The target is a DUF305 domain-containing protein from Pelagibacterium.

Target sequence: MKTFKTLGLAILFASTASIAMAQGMDHSNMDGMSMDGMSMDADANESSDLPEICLENSDHMAGMSMDMDMGAMMEGMSEGHQAMMADMGAMHNDMMAAMMAEDFDVAFICGMIPHHQGALAMANAALEYAEDEWVKEIAQEIVDAQEREISEMLEWLEAR

Starting binder sequence: SEEKKQRLLKELEDKSAEPEKFFDEYEEYLKSKYDPGSEKFKKFIDFMNWIMSDVRGFLEMMRQIVKNNF

Co-folded model of the target and the binder:
């Protein structure tokens, strides 16, 4: 891994670590949760919706949405900027829903999956629209690492 | 146009209120479940604060985009 100071890309890994959770957790019940729907089609290769365990208490979020007309707000910006931003509302909706999991370890992992999916969307936009080869190289490294981590997190959730 | 700009800023203002209400309600929920001095309460609050900072940052960025583009 090369050392780099490109702030936007590295922040995503550091963000998860900076929560500074010491964490012993109440490993806790999942039976009070119910899955509502899952679905957001912001990115087809990111279409893995959150597992049912992540959405079981999401009824408390019924009616809340940060869905906004992103296309209208970004009208006139380059296609690359629009692509980089397109999924951010849906990403944050899912992160907020994840807070409803009663087990902290589950809540943390459920929130990190959509956070990683947002990073993938930004990295994929960079692979398509960036011109600098080093920027594309970093974007590819992000895609590879984040996809692996998402798979590991989903596997961990499935074993719960 | 200025009319489009103000409509989009209004939309952002309306959408910004929803997560703020959610975060307030979630904090009250946590207080009902955990002693505010407990490590469990602190962990959930720190996680909430991290998510809230990210949400607020996104909404502010969108507000600046609309202000600068229209």
């Amino acid at each position: 891994m090369k050392t780099f100071k490109t702030l936007g890309l590295a922040i995503l890994f550091a963000s998860t670590a900076s929560i500074a959770m010491a964490q012993g957790m109440d490993h806790s019940n999942m039976d009070g949760m119910s899955m509502d729907g899952m679905s957001m089609d912001a990115d087809a290769n990111e279409s893995s919706d959150l597992p049912e365990i992540c959405l079981e208490n999401s009824d408390h979020m019924a009616g809340m949405s940060m869905d906004m007309d992103m296309g209208a707000m970004m009208e006139g910006m380059s296609e690359g900027h629009q692509a980089m931003m397109a999924d951010m509302g849906a990403m944050h909706n899912d992160m907020m829903a994840a807070m409803m999991a009663e087990d902290f370890d589950v809540a943390f992992i459920c929130g990190m999956i959509p956070h990683h999916q947002g990073a993938l969307a930004m990295a994929n936009a960079a692979l398509e629209y960036a011109e600098d080869e080093w920027v594309k190289e970093i974007a590819q490294e992000i895609v590879d690492a984040q996809e692996r981590e998402i798979s590991e997190m989903l596997e961990w959730l499935e074993a719960r | 146009s200025e009319e489009k700009k103000q409509r989009l800023l209004k939309e952002l203002e309306d959408k910004s209120a929803e997560p703020e209400k959610f975060f307030d309600e979630y904090e009250e929920y946590l207080k009902s479940k955990y002693d505010p001095g407990s490590e469990k309460f602190k962990k959930f609050i720190d996680f909430m604060n991290w998510i809230m900072s990210d949400v607020r940052g996104f909404l502010e960025m969108m507000r600046q985009i609309v202000k600068n583009n229209f």

Every structure and effect on binding here is computed rather than measured, with outcomes reflecting how a predictive model rates the interface.

## Mutant 1

What does P19A do in the starting binder's first helix?

Predicted affinity increases, and this mutant becomes the current lead. Pro19 rests against target Met66 and Met96, whereas Ala19 only grazes target Met64. The contacts do not explain the gain, but alanine may suit the helix better because it restores the backbone NH that proline lacks.

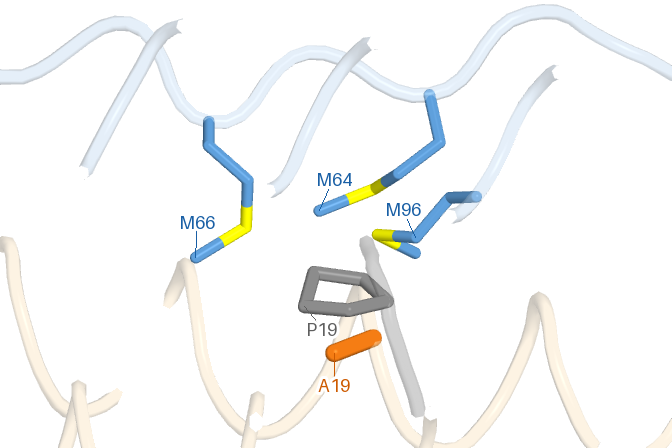
P19A beside target Met64, Met66 and Met96, with the old side chain gray, the new one orange and target residues blue. Dashes in these pictures mark polar contacts in a single prediction; some don't hold up in repeat predictions, and the text doesn't count them.

## Mutant 2

How do E11R, K33R and F70I fare together?

Predicted affinity decreases sharply. Arg11 keeps contact with target Met73 but loses Glu11's contact with target Met68 and hydrogen bond to the Asp69 backbone. Arg33 preserves the salt bridge to target Glu102, and Ile70 meets target Met77. The binder also shifts, and its Lys4 loses a salt bridge to target Glu75. No single substitution can be blamed.

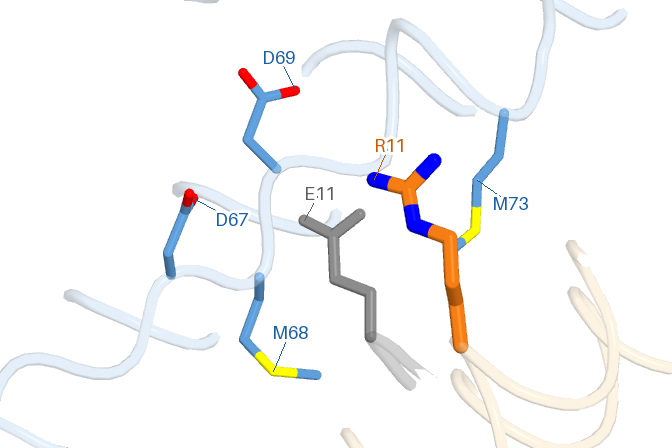
E11R with target Asp67, Met68, Asp69 and Met73.

## Mutant 3

What follows from pairing F44H in the second helix with F70Q at the binder's tail?

The pair is superior by the score, and both join the current lead. Like Phe44, His44 lies against target Phe104, but its polar ring also hydrogen-bonds to the target's Glu102 backbone. Position 70 goes from marginal contact to none that persists. The new bond is a plausible contributor, though neither substitution is tested alone.

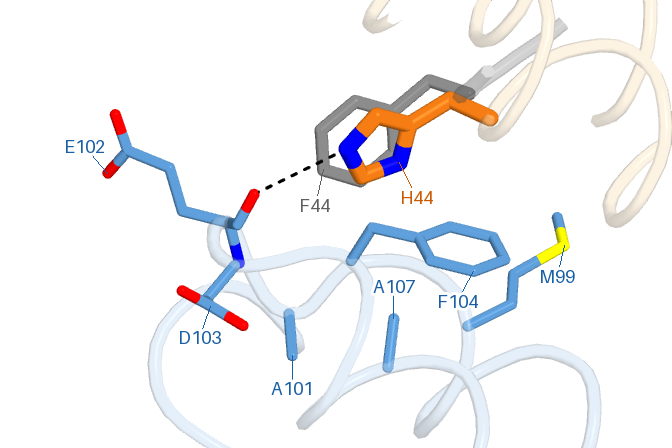
F44H with target Met99, Glu102 and Phe104.

## Mutant 4

How does the binder respond to L8Q, E11L and L12F in its first helix?

Predicted affinity decreases. Gln8 trades Leu8's nonpolar contact with target Ala72 and Met73 for hydrogen bonds to the backbone there. Leu11 cannot make Glu11's bond to the target's Asp69 backbone, while Phe12 stays on target Met73. Binder Lys15 also changes partners. The new polar contacts may not repay what is lost, but the substitutions' effects cannot be separated.

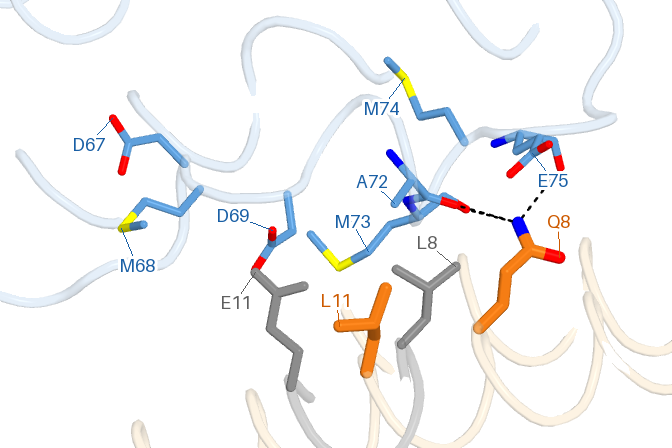
E11L and L8Q along the target stretch from Asp67 to Glu75.

## Mutant 5

What is the effect of combining Y26W, E39W and K43M?

This mutant is inferior by the score. Trp26 keeps Tyr26's contacts with target Met99 and Met100 and adds Met61, but loses the hydrogen bond to the Met99 backbone. Trp39 finds no lasting partner, and Met43 touches target Phe104 as Lys43 does. The missing bond is one possible cause among these changes.

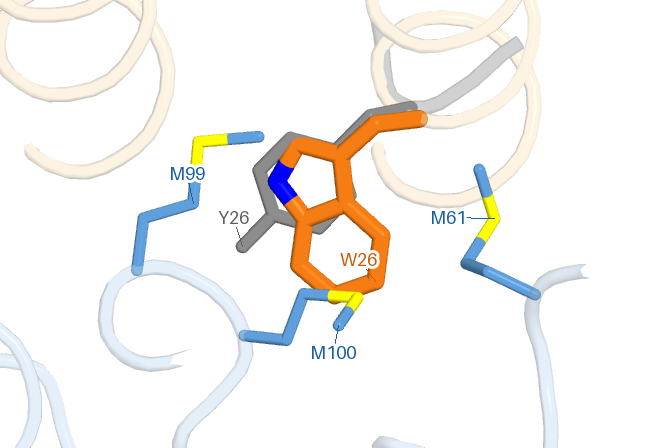
Y26W with target Met61, Met99 and Met100.

## Mutant 6

Does lengthening an acidic side chain in the second helix, through D54E, matter?

Predicted affinity is about the same, so the current lead stands. Asp54 both leans on and hydrogen-bonds to target His92. Glu54 has only a hydrogen bond to it through the binder backbone, suggesting that aspartate's exact fit is dispensable.

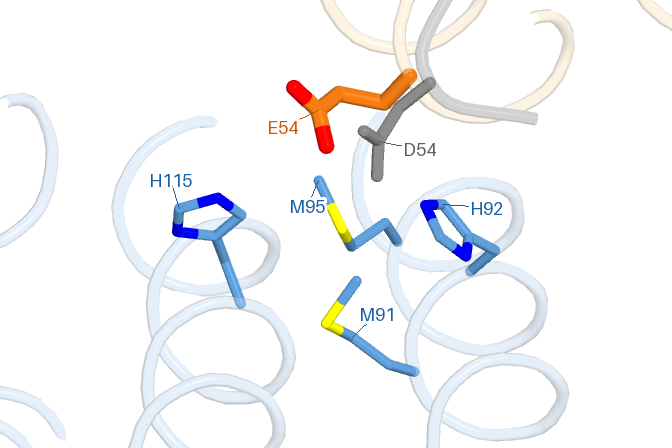
D54E with target Met91, His92, Met95 and His115.

## Mutant 7

What happens when Y29R puts a charge in place of a ring in the first helix?

The score barely moves, and the substitution is not adopted. Tyr29 only brushes target His60, and Arg29 only brushes target Asn57 and Met100. Such a peripheral position probably has little to lose.

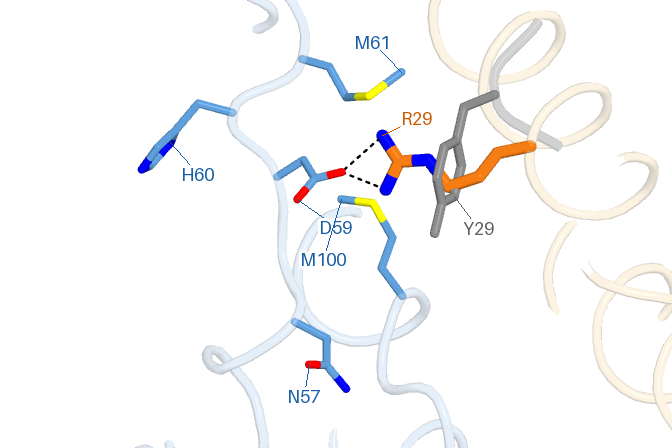
Y29R with target Asn57, His60 and Met100.

## Mutant 8

What comes of trimming a second-helix side chain with I51V?

Predicted affinity holds roughly steady, and the current lead keeps Ile51. Valine retains isoleucine's contacts with target Met95 and Met99 and also meets Met96. These flexible methionines can probably settle around either small branched residue.

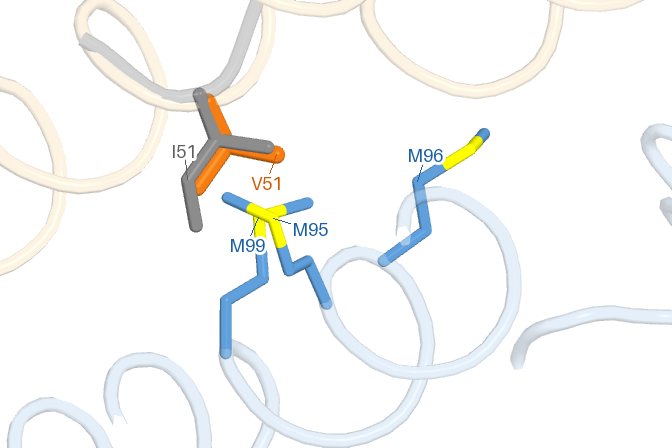
I51V with target Met95, Met96 and Met99.

## Mutant 9

How does Y26R compare with the current lead?

It is about level by the score and is not kept. Arg26 lays its long side chain against target Met61, Met99 and Met100 and preserves the hydrogen bond to the Met99 backbone. Alongside the tryptophan in mutant 5, this suggests that packing plus a hydrogen bond matters more here than an aromatic ring.

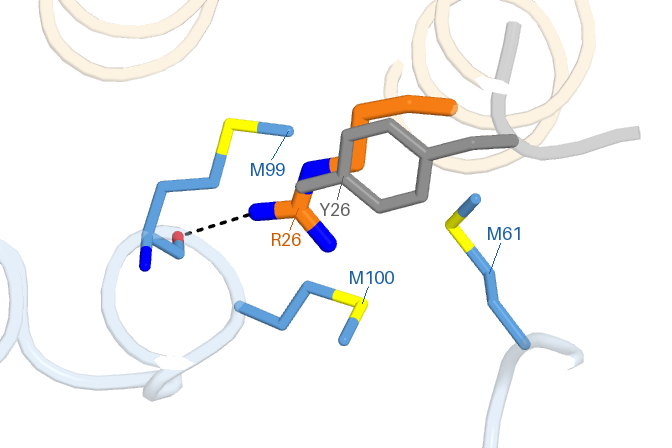
Y26R with target Met61, Met99 and Met100.

## Mutant 10

Where do F22L, H44K and I51W take the design?

Predicted affinity decreases greatly. Phe22 nestles among target Met61, Met64, Met96, Met99 and Met100, but Leu22 reaches only Met64. Lys44 keeps the bond to the target's Glu102 backbone while leaving Phe104, and Trp51 brings a bulky ring against target Met95, Met96 and Met99. The binder moves, and its Phe23 and Tyr26 lose hold of target Met99. Lost packing and crowding may both contribute.

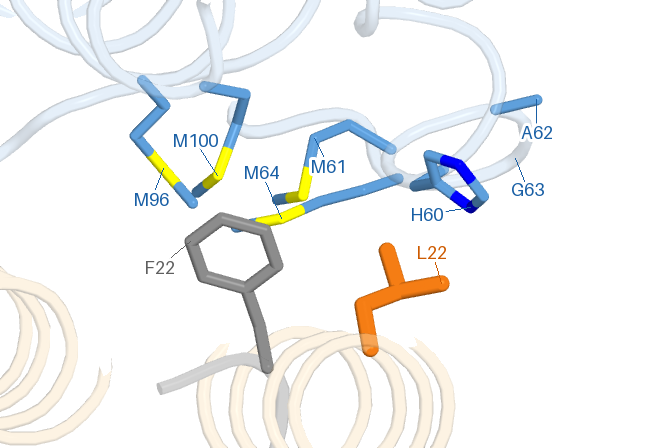
F22L with target Met61, Met64, Met96 and Met100.

## Mutant 11

What does adding a hydroxyl through F47Y do in the second helix?

Predicted affinity is essentially unchanged, so Phe47 stays. Tyr47 still sits against target Met99, Phe104, Ala107 and Phe108. It gains hydrogen bonds to the target backbone at Ala107 and Phe108 but loses contact with Met112. Those bonds may merely offset the cost of burying a polar group.

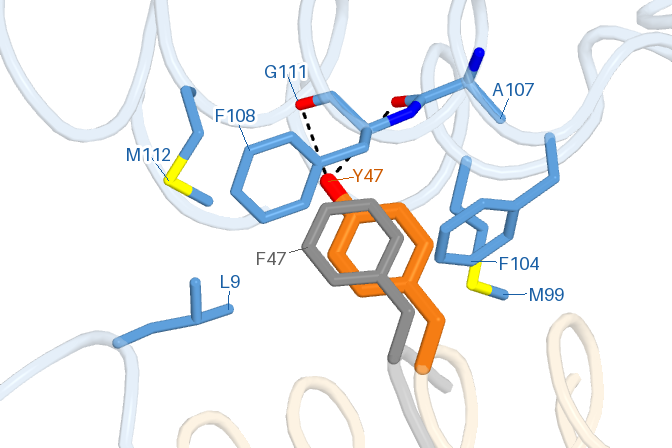
F47Y with target Met99, Phe104, Ala107, Phe108 and Met112.

## Mutant 12

What happens when I51V and D54E are made together?

The pair roughly ties with the current lead by the score and is set aside. Val51 again contacts target Met95, Met96 and Met99, while Glu54 bonds through its backbone to target His92 and touches Met95. These conservative substitutions show no sign of reinforcing each other.

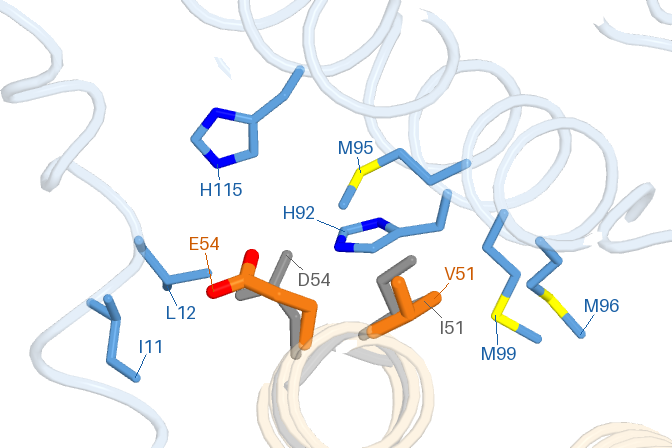
D54E and I51V with target His92, Met95, Met96 and Met99.

## Mutant 13

How does I51Y fare on its own?

Predicted affinity decreases. Tyr51 reaches further than isoleucine, adding target Met64, His92 and Met96 and bonding to the His92 backbone. However, binder Phe22 loses target Met99 and Met100, and binder Phe23 loses target Met96. A large ring here seems to displace its neighbors, which fits both the tolerated valine and the tryptophan in mutant 10.

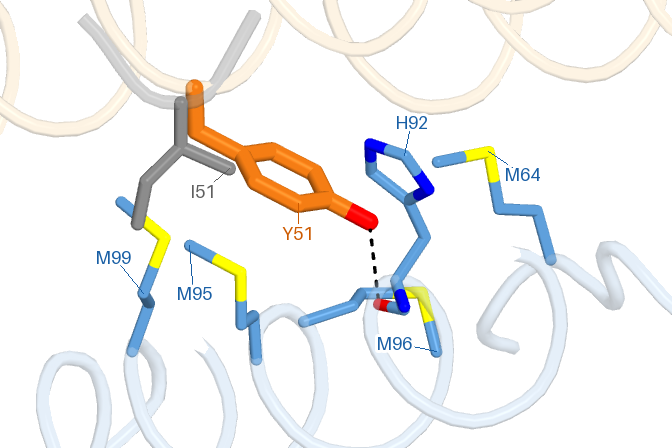
I51Y with target Met64, His92, Met95, Met96 and Met99.

## Mutant 14

Does combining Y29R with I51V alter the prediction?

The score is much the same, and the current lead remains. Arg29 now rests on target His60, and Val51 meets target Met95, Met96 and Met99. Closer contact with His60 apparently adds little.

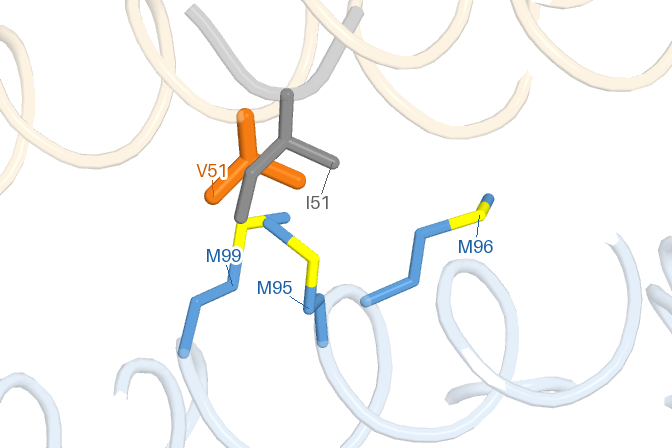
I51V with target Met95, Met96 and Met99.

## Mutant 15

What results from E18Q, Y29R and F58I?

Predicted affinity increases, and all three enter the current lead. Gln18 touches target Met64 as Glu18 does, but without the charge, and Arg29 lies against target His60. In the second helix, Ile58 keeps target Met88 and His92 and gains Met85, giving up Phe58's contacts with target Met66, Met68, Met70 and Gly89. Binder Ile65 also picks up target Met74. Since Y29R alone is neutral, the gain probably involves E18Q, F58I or their interplay with it.

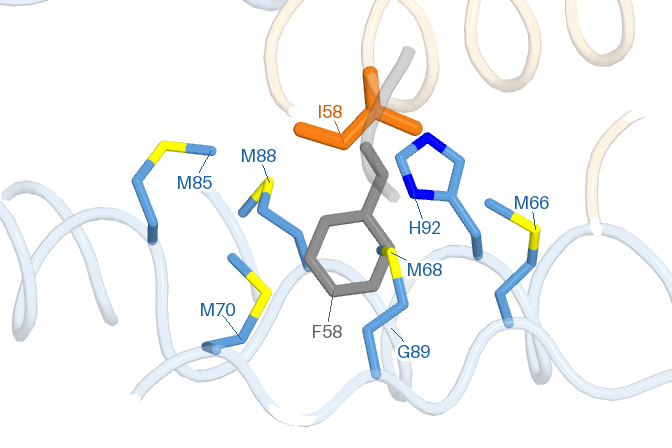
F58I with target Met66, Met68, Met70, Met85, Met88 and His92.

## Mutant 16

What is the consequence of K15T in the first helix?

The mutant is far inferior by the score. Lys15 runs along target Met66 and Met68 and hydrogen-bonds to that loop's backbone at Ser65 and Asp67. Thr15 keeps the methionine contacts but loses the bonds, and binder Ile65 slips off target Met74. Threonine is probably too short to secure the loop as lysine does.

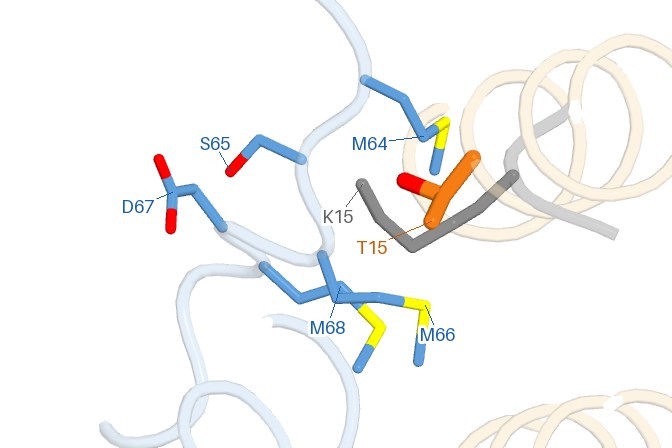
K15T along the target loop from Met64 to Met68.

## Mutant 17

How does I65V, near the end of the second helix, affect the design?

Predicted affinity hardly changes, and Ile65 is retained. Isoleucine fits against target Phe4, Met74 and Met77, whereas valine only skims target Met73, Met74 and Met77. Close packing at this position appears to count for little.

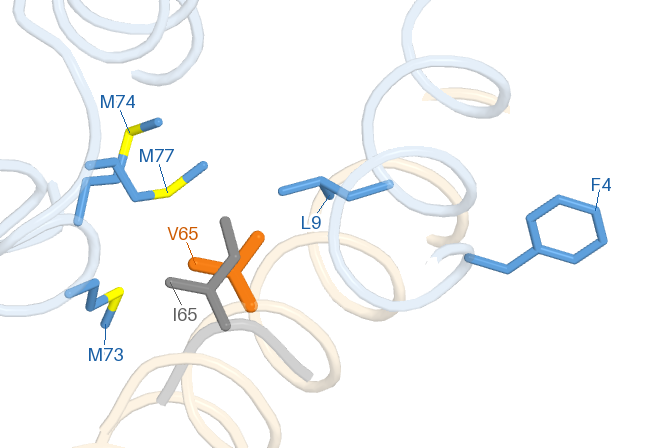
I65V with target Phe4, Met73, Met74 and Met77.

## Mutant 18

What do A19T, F47N and I51S do in combination?

Predicted affinity decreases steeply. The binder cannot be placed reliably on the target, so its new contacts are unknown. In the current lead, Ala19 grazes target Met64, Phe47 contacts target Met99, Phe104, Phe108 and Met112, and Ile51 contacts target Met95 and Met99. Small polar residues at 47 and 51 plausibly remove a hydrophobic anchor, although A19T may contribute too.

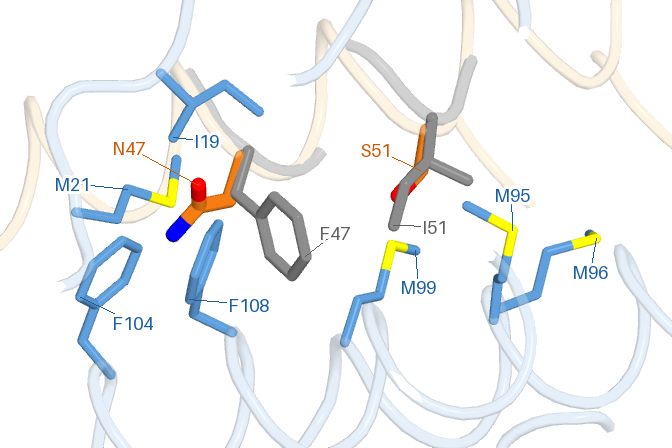
F47N and I51S, with the mutant laid onto the current lead's pose, near target Met95, Met99, Phe104 and Phe108.

## The resulting design

The best design is mutant 15, which carries E18Q, P19A, Y29R, F44H, F58I and F70Q. It is far superior to the starting binder by the score, and its interface is predicted with confidence.

Final binder sequence: SEEKKQRLLKELEDKSAQAEKFFDEYEERLKSKYDPGSEKFKKHIDFMNWIMSDVRGILEMMRQIVKNNQ

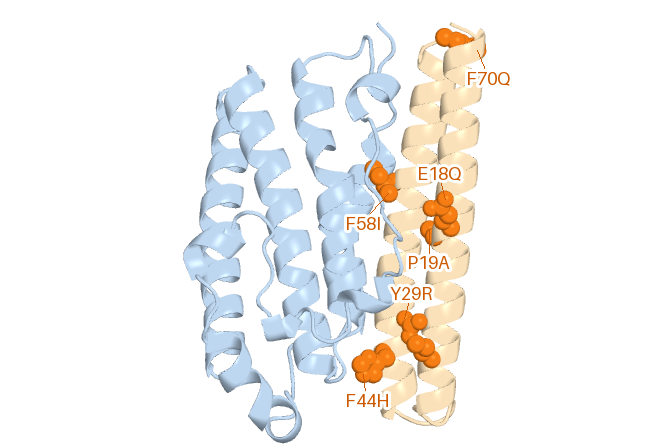
The whole final complex, with the target pale blue, the binder pale orange and side chains that differ from the start as orange spheres.

## What this target wants

The predictions favor a hydrophobic binder face against the target's methionine-rich surface. Binder Phe22, Phe23, Phe47 and Ile51 gather around target Met99, with binder Trp50 on target Met95 and Met112, although positions 23 and 50 are never varied. Position 47 accepts phenylalanine or tyrosine, and position 51 suits isoleucine or valine.

Around this core, the predictions favor side chains that hydrogen-bond to the target backbone: most clearly lysine at 15, along with tyrosine or arginine at 26 and possibly histidine at 44. Alanine is preferred to proline at 19. Binder Gln18, His44, Ile58 and Gln70 are supported only in combinations, while positions 29, 54 and 65 tolerate the substitutions tried.

The predictions disfavor shortening binder Lys15 to threonine or placing a large ring at 51. Combined substitutions also caution against shrinking binder Phe22, replacing binder Glu11, or making positions 47 and 51 small and polar.